# Shaping a nanobody against ribosomal silencing factor RsfS

The nanobody in this tutorial covers a patch of loops and neighbouring strands on the bacterial ribosomal silencing factor RsfS. This surface mixes hydrophobic side chains, exposed backbone and charged groups, many of them acidic.

Target sequence: MDNISQNEKLSTIVKALDSKRAEDIRIIEIGDLSIVADYFVIANGTSSTQTKALAEEVEFKMSQIGIEPNRTEGYQGATWVVLDYGDIIVHVFYKETRDHYNLERLWSDGKDIDVKQFLPDEPQD

Starting nanobody: QLQLVESGGGLVQAGGSMRLSCAASRNIDKIYMGWHRQAPGKQRELVAKIRYGKERYADSVKGRFTISRDNTKNTVYLQMNSLKVEDTAVYYCAAVVSPGSPSYWGQGTQVTVSS

A model of the two together, with the target as the first chain:
């Protein structure tokens, strides 16, 4: 488990968020811009309960592949939960908090990574 | 409430070496640290960053610059080797306490590389 690729980590995170019906999952590649991380993963819930559940599911699924966060913040308030996986930072917002801070606009010079590549898309059409 | 003080800049001939230091006013163990620079007439750019023992560099400095940290001295270093005139800039130490928080910046230290 020591050499889990960034793509596998991103896939695990996105699938966890999607499985709990997170809204508007975004990945921004910011490694050339930020001293903090290579990727931000951003999503929101529509309640503080869902926001907390989203973050807990990410932790649970990452733990199943042997990865624990270096640091977590914001679980008590559940309006902005941060999971720090080193090269990837997961931001799970309550919707109104996401709208207020607009982290995507702040990092608009980053590259959007298409999250659909990590989600099951069933082409039965 | 984090203060950052850069030192070690100055004048150096191309091909030379120089080491910058950034002393922090508090423990940096869990703080994101890095170096930016701003050349005359250009935008500030990320040079190097270090977090959880992993180092990353801008392409323009890879193989020439090394970032390191000494948590016991609350200090981050930038070792600059094989300096080029293009490396002339004000070098800023930067720190982020929490991913959503604003960056703290030092006042900068001038590095001038003469041919």
């Amino acid at each position: 488990m020591d050499n889990i690729s960034q793509n596998e980590k991103l896939s695990t995170i996105v699938k966890a968020l999607d499985s709990k019906r997170a809204e508007d999952i975004r990945i921004i590649e910011i490694g050339d811009l930020s001293i903090v991380a290579d990727y931000f993963v951003i999503a929101n819930g529509t309640s503080s309960t869902q926001t907390k559940a989203l973050a807990e599911e990410v932790e649970f699924k990452m733990s199943q592949i042997g990865i624990e966060p270096n640091r977590t913040e914001g679980y008590q308030g559940a309006t902005w939960v941060v999971l720090d996986y080193g090269d990837i930072i997961v931001h799970v917002f309550y919707k109104e908090t996401r709208d207020h801070y607009n982290l995507e606009r702040l990092w608009s010079d980053g590259k959007d990574i298409d999250v659909k590549q990590f989600l099951p898309d069933e082409p039965q059409d | 409430q984090l203060q950052l003080v850069e030192s070690g800049g100055g004048l150096v001939q191309a091909g030379g070496s120089m080491r910058l230091s950034c002393a922090a006013s508090r423990n940096i163990d869990k703080i994101y640290m890095g170096w930016h620079r701003q050349a005359p007439g250009k935008q500030r750019e990320l040079v190097a960053k270090i977090r959880y023992g992993k180092e990353r560099y801008a392409d323009s400095v890879k193989g020439r610059f090394t970032i390191s940290r000494d948590n016991t001295k609350n200090t981050v270093y930038l070792q600059m080797n094989s300096l080029k005139v293009e490396d002339t800039a004000v070098y800023y130490c930067a720190a982020v306490v929490s991913p959503g928080s604003p960056s703290y910046w030092g006042q900068g230290t001038q590095v001038t590389v003469s041919s």

Every structure and binding outcome here comes from computational prediction, not measurement. Residues are numbered sequentially along each chain, not by an antibody scheme, and CDR1, CDR2 and CDR3 are the binder's variable loops. Each mutant is made from the running best and compared with it, beginning with the starting nanobody.

## 1. K30D, Y32G and V96A

What happens when a charge reverses in CDR1 and side chains shrink in CDR1 and CDR3?

Result: The combination is expected to hurt and is dropped. In the starting binder, Tyr32 and Val96 rest against target Ile35 and Val36. Tyr32 also hydrogen-bonds to target Asp84, and Lys30 makes a backbone hydrogen bond with target Arg71. The mutant cannot be placed reliably on RsfS, perhaps because too much packing surface is removed.

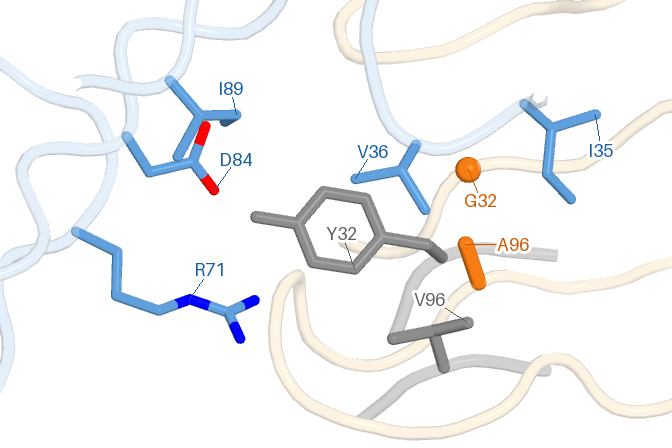
Y32G and V96A near target Ile35, Val36 and Asp84, with old side chains gray, new ones orange and target residues blue. Dashes in these pictures mark polar contacts in a single prediction; the description keeps to bonds found in a majority of the models.

## 2. K49I and R51H

How do isoleucine and histidine fare in place of two basic CDR2 residues?

Result: They are expected to hurt badly, and neither is kept. Binder Lys49 hydrogen-bonds to the backbone of target Gly31, Ser34 and Ala37 and forms a salt bridge with target Asp38. Binder Arg51 bonds to the backbone of target Val36 and Gly86. No dependable binding mode emerges, plausibly because isoleucine's side chain cannot donate hydrogen bonds and histidine is shorter than arginine and mostly neutral.

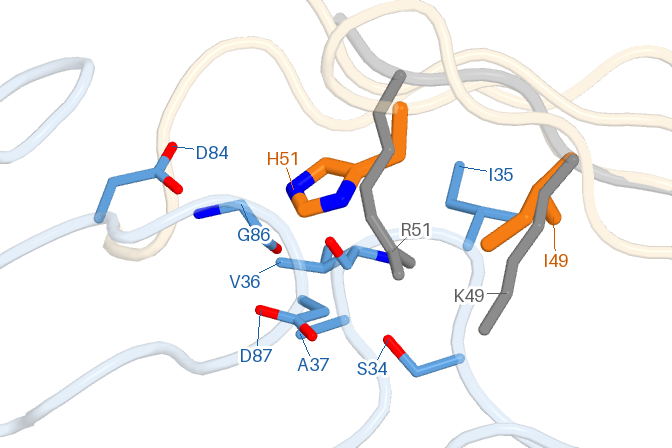
K49I and R51H, overlaid on the earlier pose, near target Ser34, Val36, Ala37 and Gly86.

## 3. K30Y, R51H and Y52N

What if CDR1 gains a tyrosine while CDR2 takes histidine and asparagine?

Result: This set is expected to hurt greatly and is discarded. Binder Tyr52 lies against target Asn70 and Gly86 and hydrogen-bonds to target Asp84, contacts that asparagine may be too short to keep. However, the hydrogen-bonding Lys30 and Arg51 of the binder change too, and the mutant's placement is uncertain, so the cause stays open.

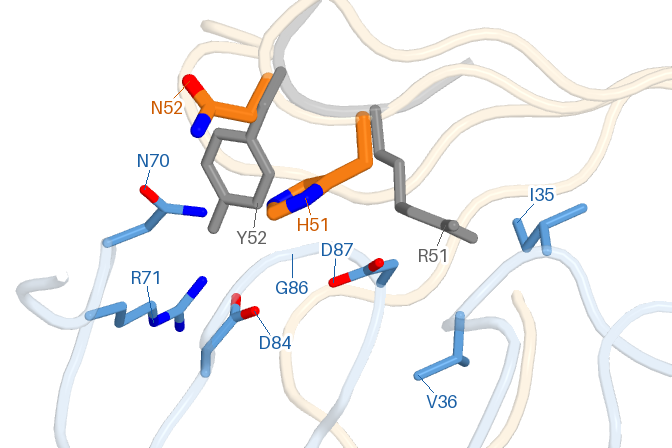
R51H and Y52N near target Val36, Asn70, Asp84 and Gly86.

## 4. K30D, V96A and P99I

What comes of pairing an acidic CDR1 residue with reshaped hydrophobic side chains in CDR3?

Result: The substitutions are expected to hurt, so the running best stands. Binder Pro99 sits against target Val36, Val82 and Ile89, near the patch that binder Val96 covers. Replacing proline frees the backbone and could alter the loop, but there is no trustworthy complex in which to check this.

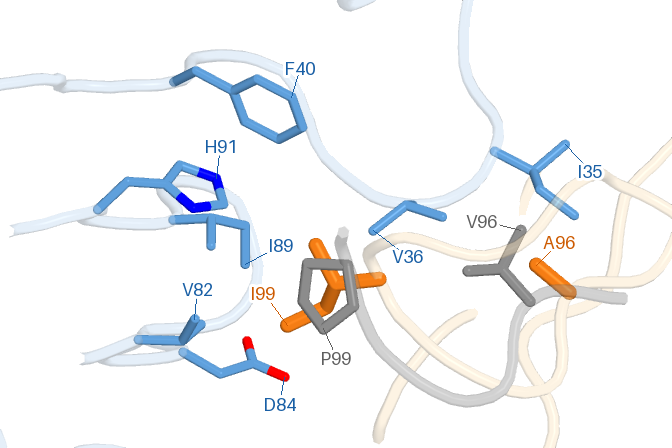
P99I and V96A near target Ile35, Val36, Val82 and Ile89.

## 5. G100F

How does an aromatic ring fare in place of a CDR3 glycine?

Result: On its own, it is expected to hurt and is not adopted. Binder Gly100 only grazes target Trp80, and with phenylalanine the binder finds no convincing position. In this sequence context, the loop may struggle to accommodate the ring or the loss of glycine's flexibility.

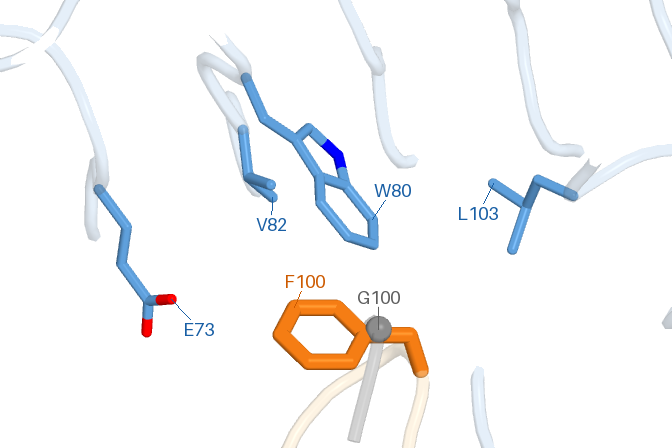
G100F near target Glu73, Trp80, Val82 and Leu103.

## 6. A95L and S98D

What follows when CDR3 gains both bulk and a negative charge?

Result: The pair is expected to hurt severely and is set aside. Binder Ala95 makes only glancing contact with target Ile35, while binder Ser98 hydrogen-bonds to target Glu73. Aspartate might repel that glutamate, and leucine might crowd the base of the loop, though the mutant's contacts are too uncertain to confirm either idea.

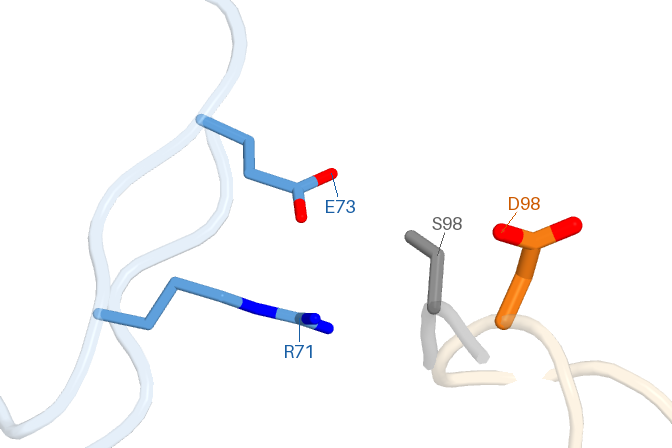
S98D near target Arg71 and Glu73.

## 7. M33V, P99I and G100F

What if isoleucine and phenylalanine enter CDR3 together, alongside a valine in CDR1?

Result: Together they are expected to hurt, leaving the starting nanobody in place. Binder Met33 and Gly100 merely brush target Ile35 and Trp80, respectively, whereas binder Pro99 is well packed. The mutant has no reliable docked arrangement, which suggests that extra hydrophobic surface is not sufficient.

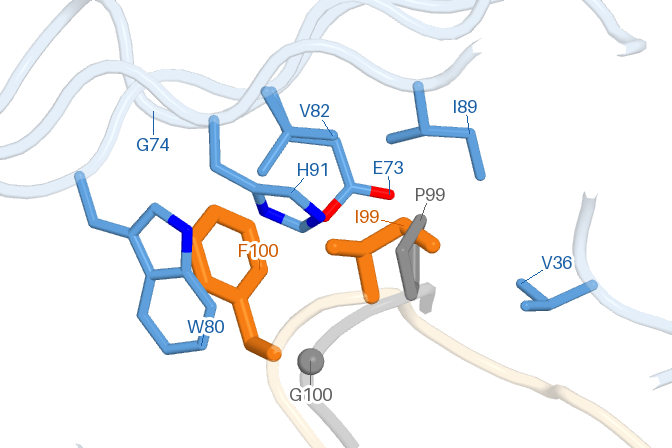
P99I and G100F near target Val36, Trp80, Val82 and Ile89.

## 8. A95Y

What does a tyrosine do at the base of CDR3?

Result: It is expected to hurt, so alanine stays. The light contact between binder Ala95 and target Ile35 gives way to an ill-defined complex. A residue that scarcely meets the target may still have little room to grow within its own protein.

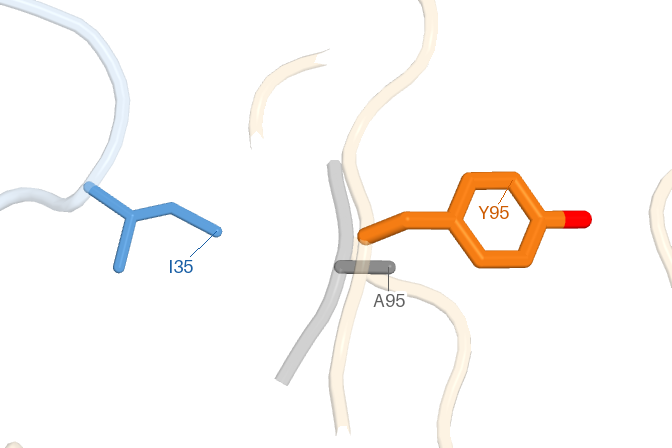
A95Y beside target Ile35.

## 9. Y52Q, R56K and V96Y

How does the binder respond to glutamine and lysine in CDR2, plus tyrosine in CDR3?

Result: These changes are expected to hurt a great deal, and none is retained. They remove the binder's Tyr52 ring from target Asn70 and Gly86, alter the arginine that pairs with target Asp38, and add bulk beside target Ile35 and Val36. Any of these could explain why no credible pose is found.

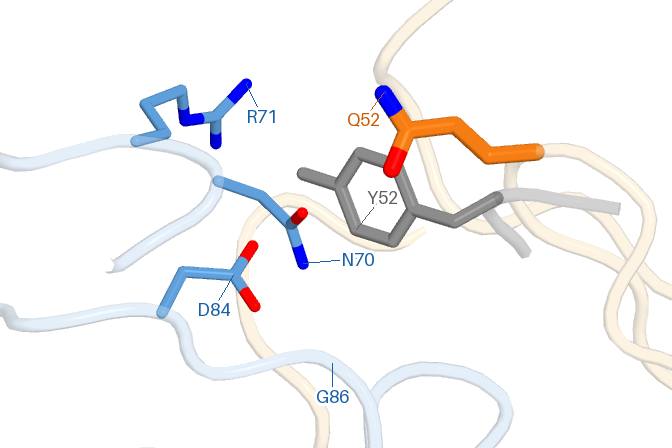
Y52Q, overlaid on the earlier pose, near target Asn70, Asp84 and Gly86.

## 10. Y32G, P99I and G100F

What if the CDR3 isoleucine and phenylalanine come with a glycine in CDR1?

Result: This combination is expected to help and becomes the running best. Binder Ile99 keeps proline's contacts with target Val36, Val82 and Ile89, while Phe100 settles against target Glu73, Trp80 and Val82. Binder Gly32 gives up tyrosine's packing and hydrogen bond. Elsewhere, the binder gains packing on target Ser34 and Ile35 and a salt bridge from its Lys54 to target Asp87, but loses hydrogen bonds to target Arg71 and Glu73.

Mutant 7 has the same CDR3 pair but retains Tyr32, so removing that ring may let the altered loop settle. This remains an inference, since those mutants also differ at position 33.

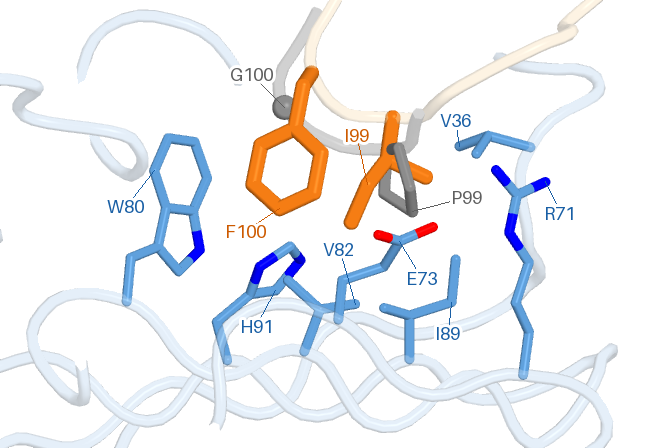
P99I and G100F near target Val36, Glu73, Trp80 and Val82.

## 11. K49V and R51E

What happens when one basic CDR2 residue turns hydrophobic and another acidic?

Result: The swap is expected to hurt badly and is rejected. In the running best, Lys49 and Arg51 bond to target backbone and form salt bridges with target Asp38 and Asp84, respectively. The mutant cannot be docked with confidence. As with mutant 2, the likely reason is that this acidic region favors positively charged hydrogen-bond donors.

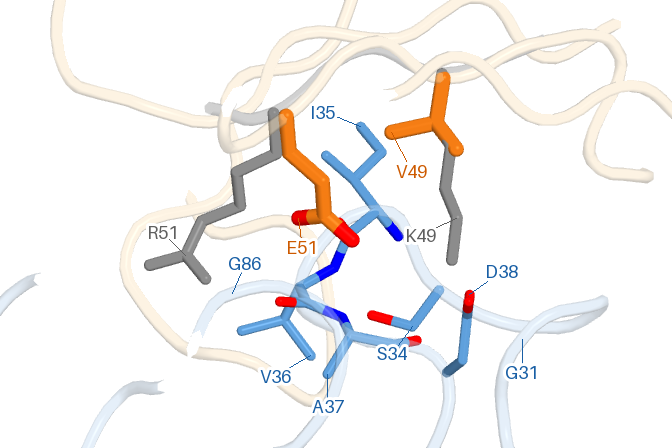
K49V and R51E, overlaid on the earlier pose, near target Gly31, Ser34, Val36 and Asp38.

## 12. V97E

How does glutamate compare with valine within CDR3?

Result: The substitution is expected to help and is carried forward. Binder Val97 makes a backbone hydrogen bond with target Arg71, which Glu97 only skims. Binder Arg56 gains a salt bridge with target Glu29, while binder Tyr52 loses its bond to target Asp84. Longer-range attraction to target Arg71 may contribute, but the local contacts do not explain the gain.

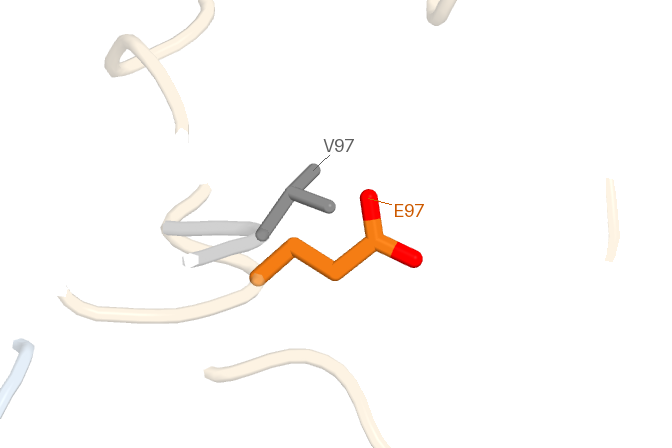
V97E, with no target residue close enough to be drawn.

## 13. I31W, K54Y and S101A

What do aromatic residues in CDR1 and CDR2 do alongside an alanine in CDR3?

Result: As a group they are expected to hurt, and the running best is unchanged. Binder Lys54 hardly reaches target Asp2, whereas Tyr54 lies against target Gly86 and Asp87. Binder positions 31 and 101 have no lasting target contact before or after. Losses elsewhere may outweigh the new packing: binder His36 and Ile99 stop packing against target Ile35 and Val82, respectively, and binder Arg51 loses a bond to the backbone of target Gly86.

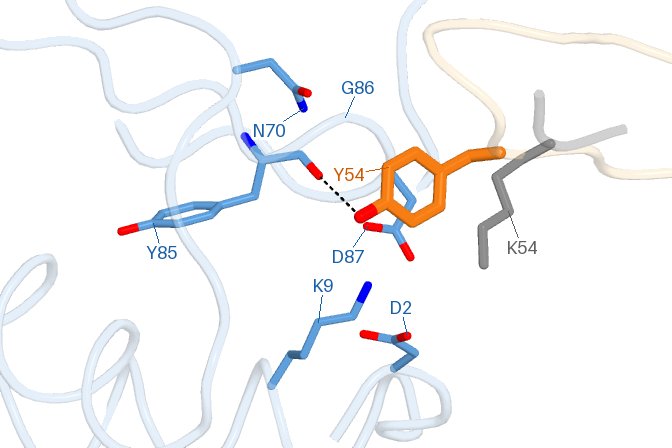
K54Y near target Asp2, Gly86 and Asp87.

## 14. K49S, S98E and I99V

What is the effect of serine in CDR2 with glutamate and valine in CDR3?

Result: The trio is expected to hurt and goes no further. Binder Ser49 still touches target Ile35 but lacks lysine's hydrogen bonds and salt bridge. Glu98 brings a like charge close to target Glu73, and Val99 meets target Ile89 instead of Val36, Phe40 and Val82. Binder Arg56 also trades its salt bridges with target Glu29 and Asp32 for other contacts. Poorer charge pairing is a plausible cause.

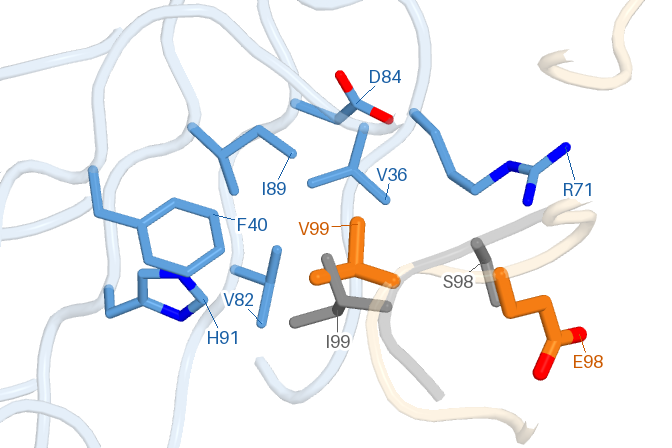
I99V and S98E near target Val36, Phe40, Arg71 and Ile89.

## 15. M33V, K54Y and E55T

What if the CDR2 tyrosine arrives with a neighbouring threonine and a CDR1 valine?

Result: All three join the running best, as together they are expected to help. Unlike the lysine it replaces, binder Tyr54 nestles against target Met1, Asp2, Gly86 and Asp87 and hydrogen-bonds to that Asp2. Binder position 33 still only brushes target Ile35, and position 55 has no persistent contact. The tyrosine's gains may offset packing that CDR3 loses on target Glu73 and Val82, but mutant 13 shows that K54Y does not guarantee improvement.

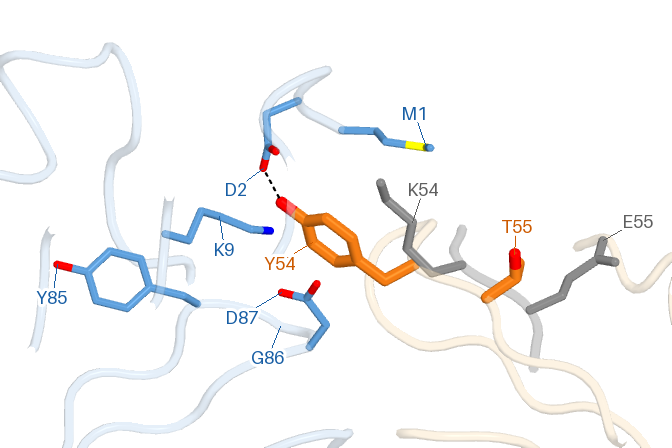
K54Y and E55T near target Met1, Asp2, Gly86 and Asp87.

## 16. I31W and V96A

How does a larger CDR1 side chain combine with a smaller one in CDR3?

Result: The pairing is expected to help, and both substitutions are kept. Binder Trp31, like isoleucine, makes no steady contact, and Ala96 preserves valine's packing against target Ile35. Binder Phe100 gains contact with target His91, while binder Arg51 loses its bond to the backbone of target Val36. The direct contacts offer no explanation, though the loops may shift.

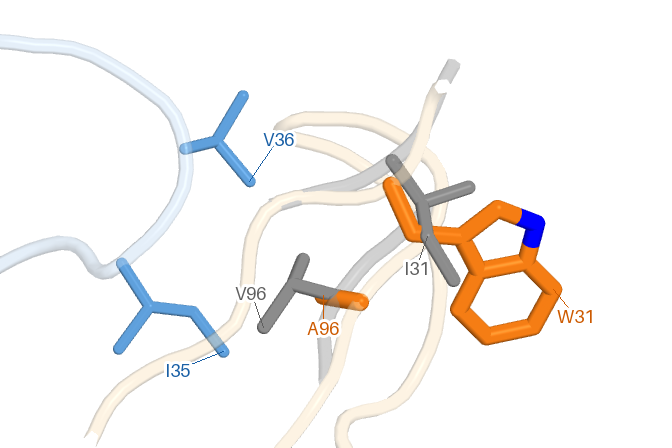
V96A and I31W with target Ile35 and Val36.

## 17. A95W

What does tryptophan do at the base of the remodelled CDR3?

Result: It is expected to hurt and is left out. Like alanine, binder Trp95 scarcely meets target Ile35, so contacts do not account for the decline. Taken with the leucine and tyrosine mutants, this suggests that bulk here disturbs the binder's own packing.

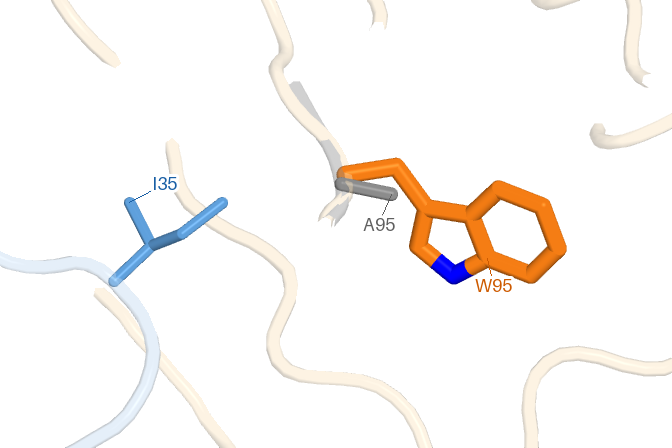
A95W beside target Ile35.

## 18. K30D, G32A and S101A

What comes of a charge reversal and an added methyl group in CDR1, plus an alanine in CDR3?

Result: These substitutions are expected to hurt, so the running best holds. Binder Ala32 packs against target Ile35 and Val36, which glycine only grazes, yet binder Tyr54 loses its hydrogen bond to target Asp2. Binder positions 30 and 101 remain without stable contacts. The responsible substitution is unclear, but more local packing need not mean a better design.

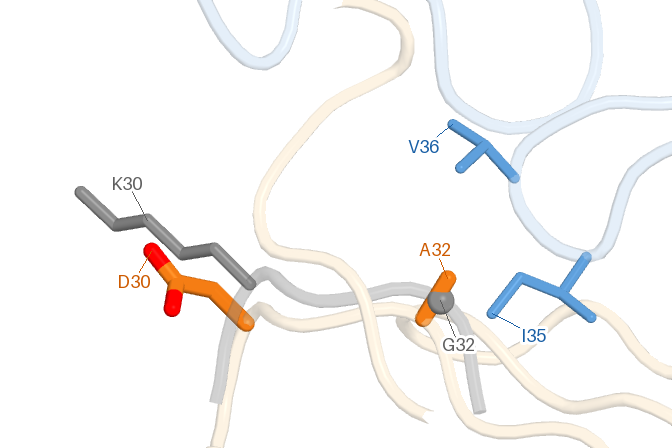
G32A and K30D with target Ile35 and Val36.

## The final design and what RsfS wants

The overall best is mutant 16, which is predicted to be a far better binder than the starting nanobody. It carries I31W, Y32G, M33V, K54Y, E55T, V96A, V97E, P99I and G100F.

Final sequence: QLQLVESGGGLVQAGGSMRLSCAASRNIDKWGVGWHRQAPGKQRELVAKIRYGYTRYADSVKGRFTISRDNTKNTVYLQMNSLKVEDTAVYYCAAAESIFSPSYWGQGTQVTVSS

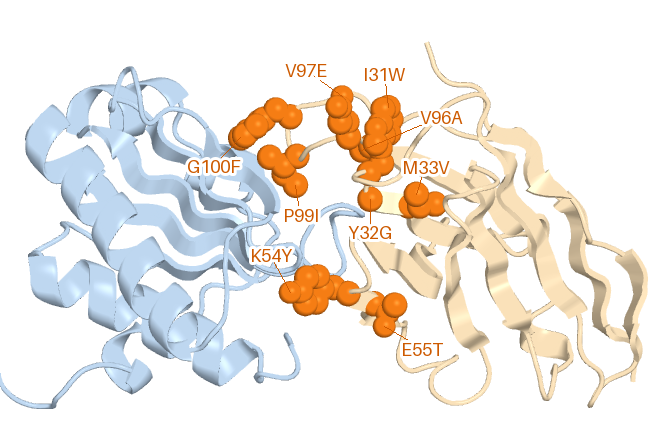
The whole final complex, with the target pale blue, the binder pale orange and side chains that differ from the start as orange spheres.

In CDR2, the predictions favor long, positively charged side chains facing the target's acids. Binder Lys49 bonds to the backbone of target Gly31, Ser34 and Ala37 and pairs with target Asp38. Binder Arg51 pairs with target Asp84, despite lying near target Arg71, and binder Arg56 with target Glu29 and Asp32. Aromatic rings cover the adjacent surface: binder Tyr52 on target Asn70 and Gly86, and binder Tyr54 on target Asp2, Gly86 and Asp87. The binder's framework adds Leu46 against target Asp32.

In CDR3, they favor hydrophobic side chains: Ala96 on target Ile35, Ile99 on target Val36, Phe40 and Trp107, and Phe100 on target Trp80, His91 and Leu103. The binder's Ile99 and Phe100 come out ahead only in the company of its Gly32. Glutamate is preferred to valine at binder position 97, although it makes little contact.

The predictions argue against enlarging binder Ala95. With less certainty, because these substitutions always come with others, they also disfavor replacing the binder's Lys30, Lys49, Arg51, Tyr52 or Ser101, or placing an acid at position 98 beside target Glu73.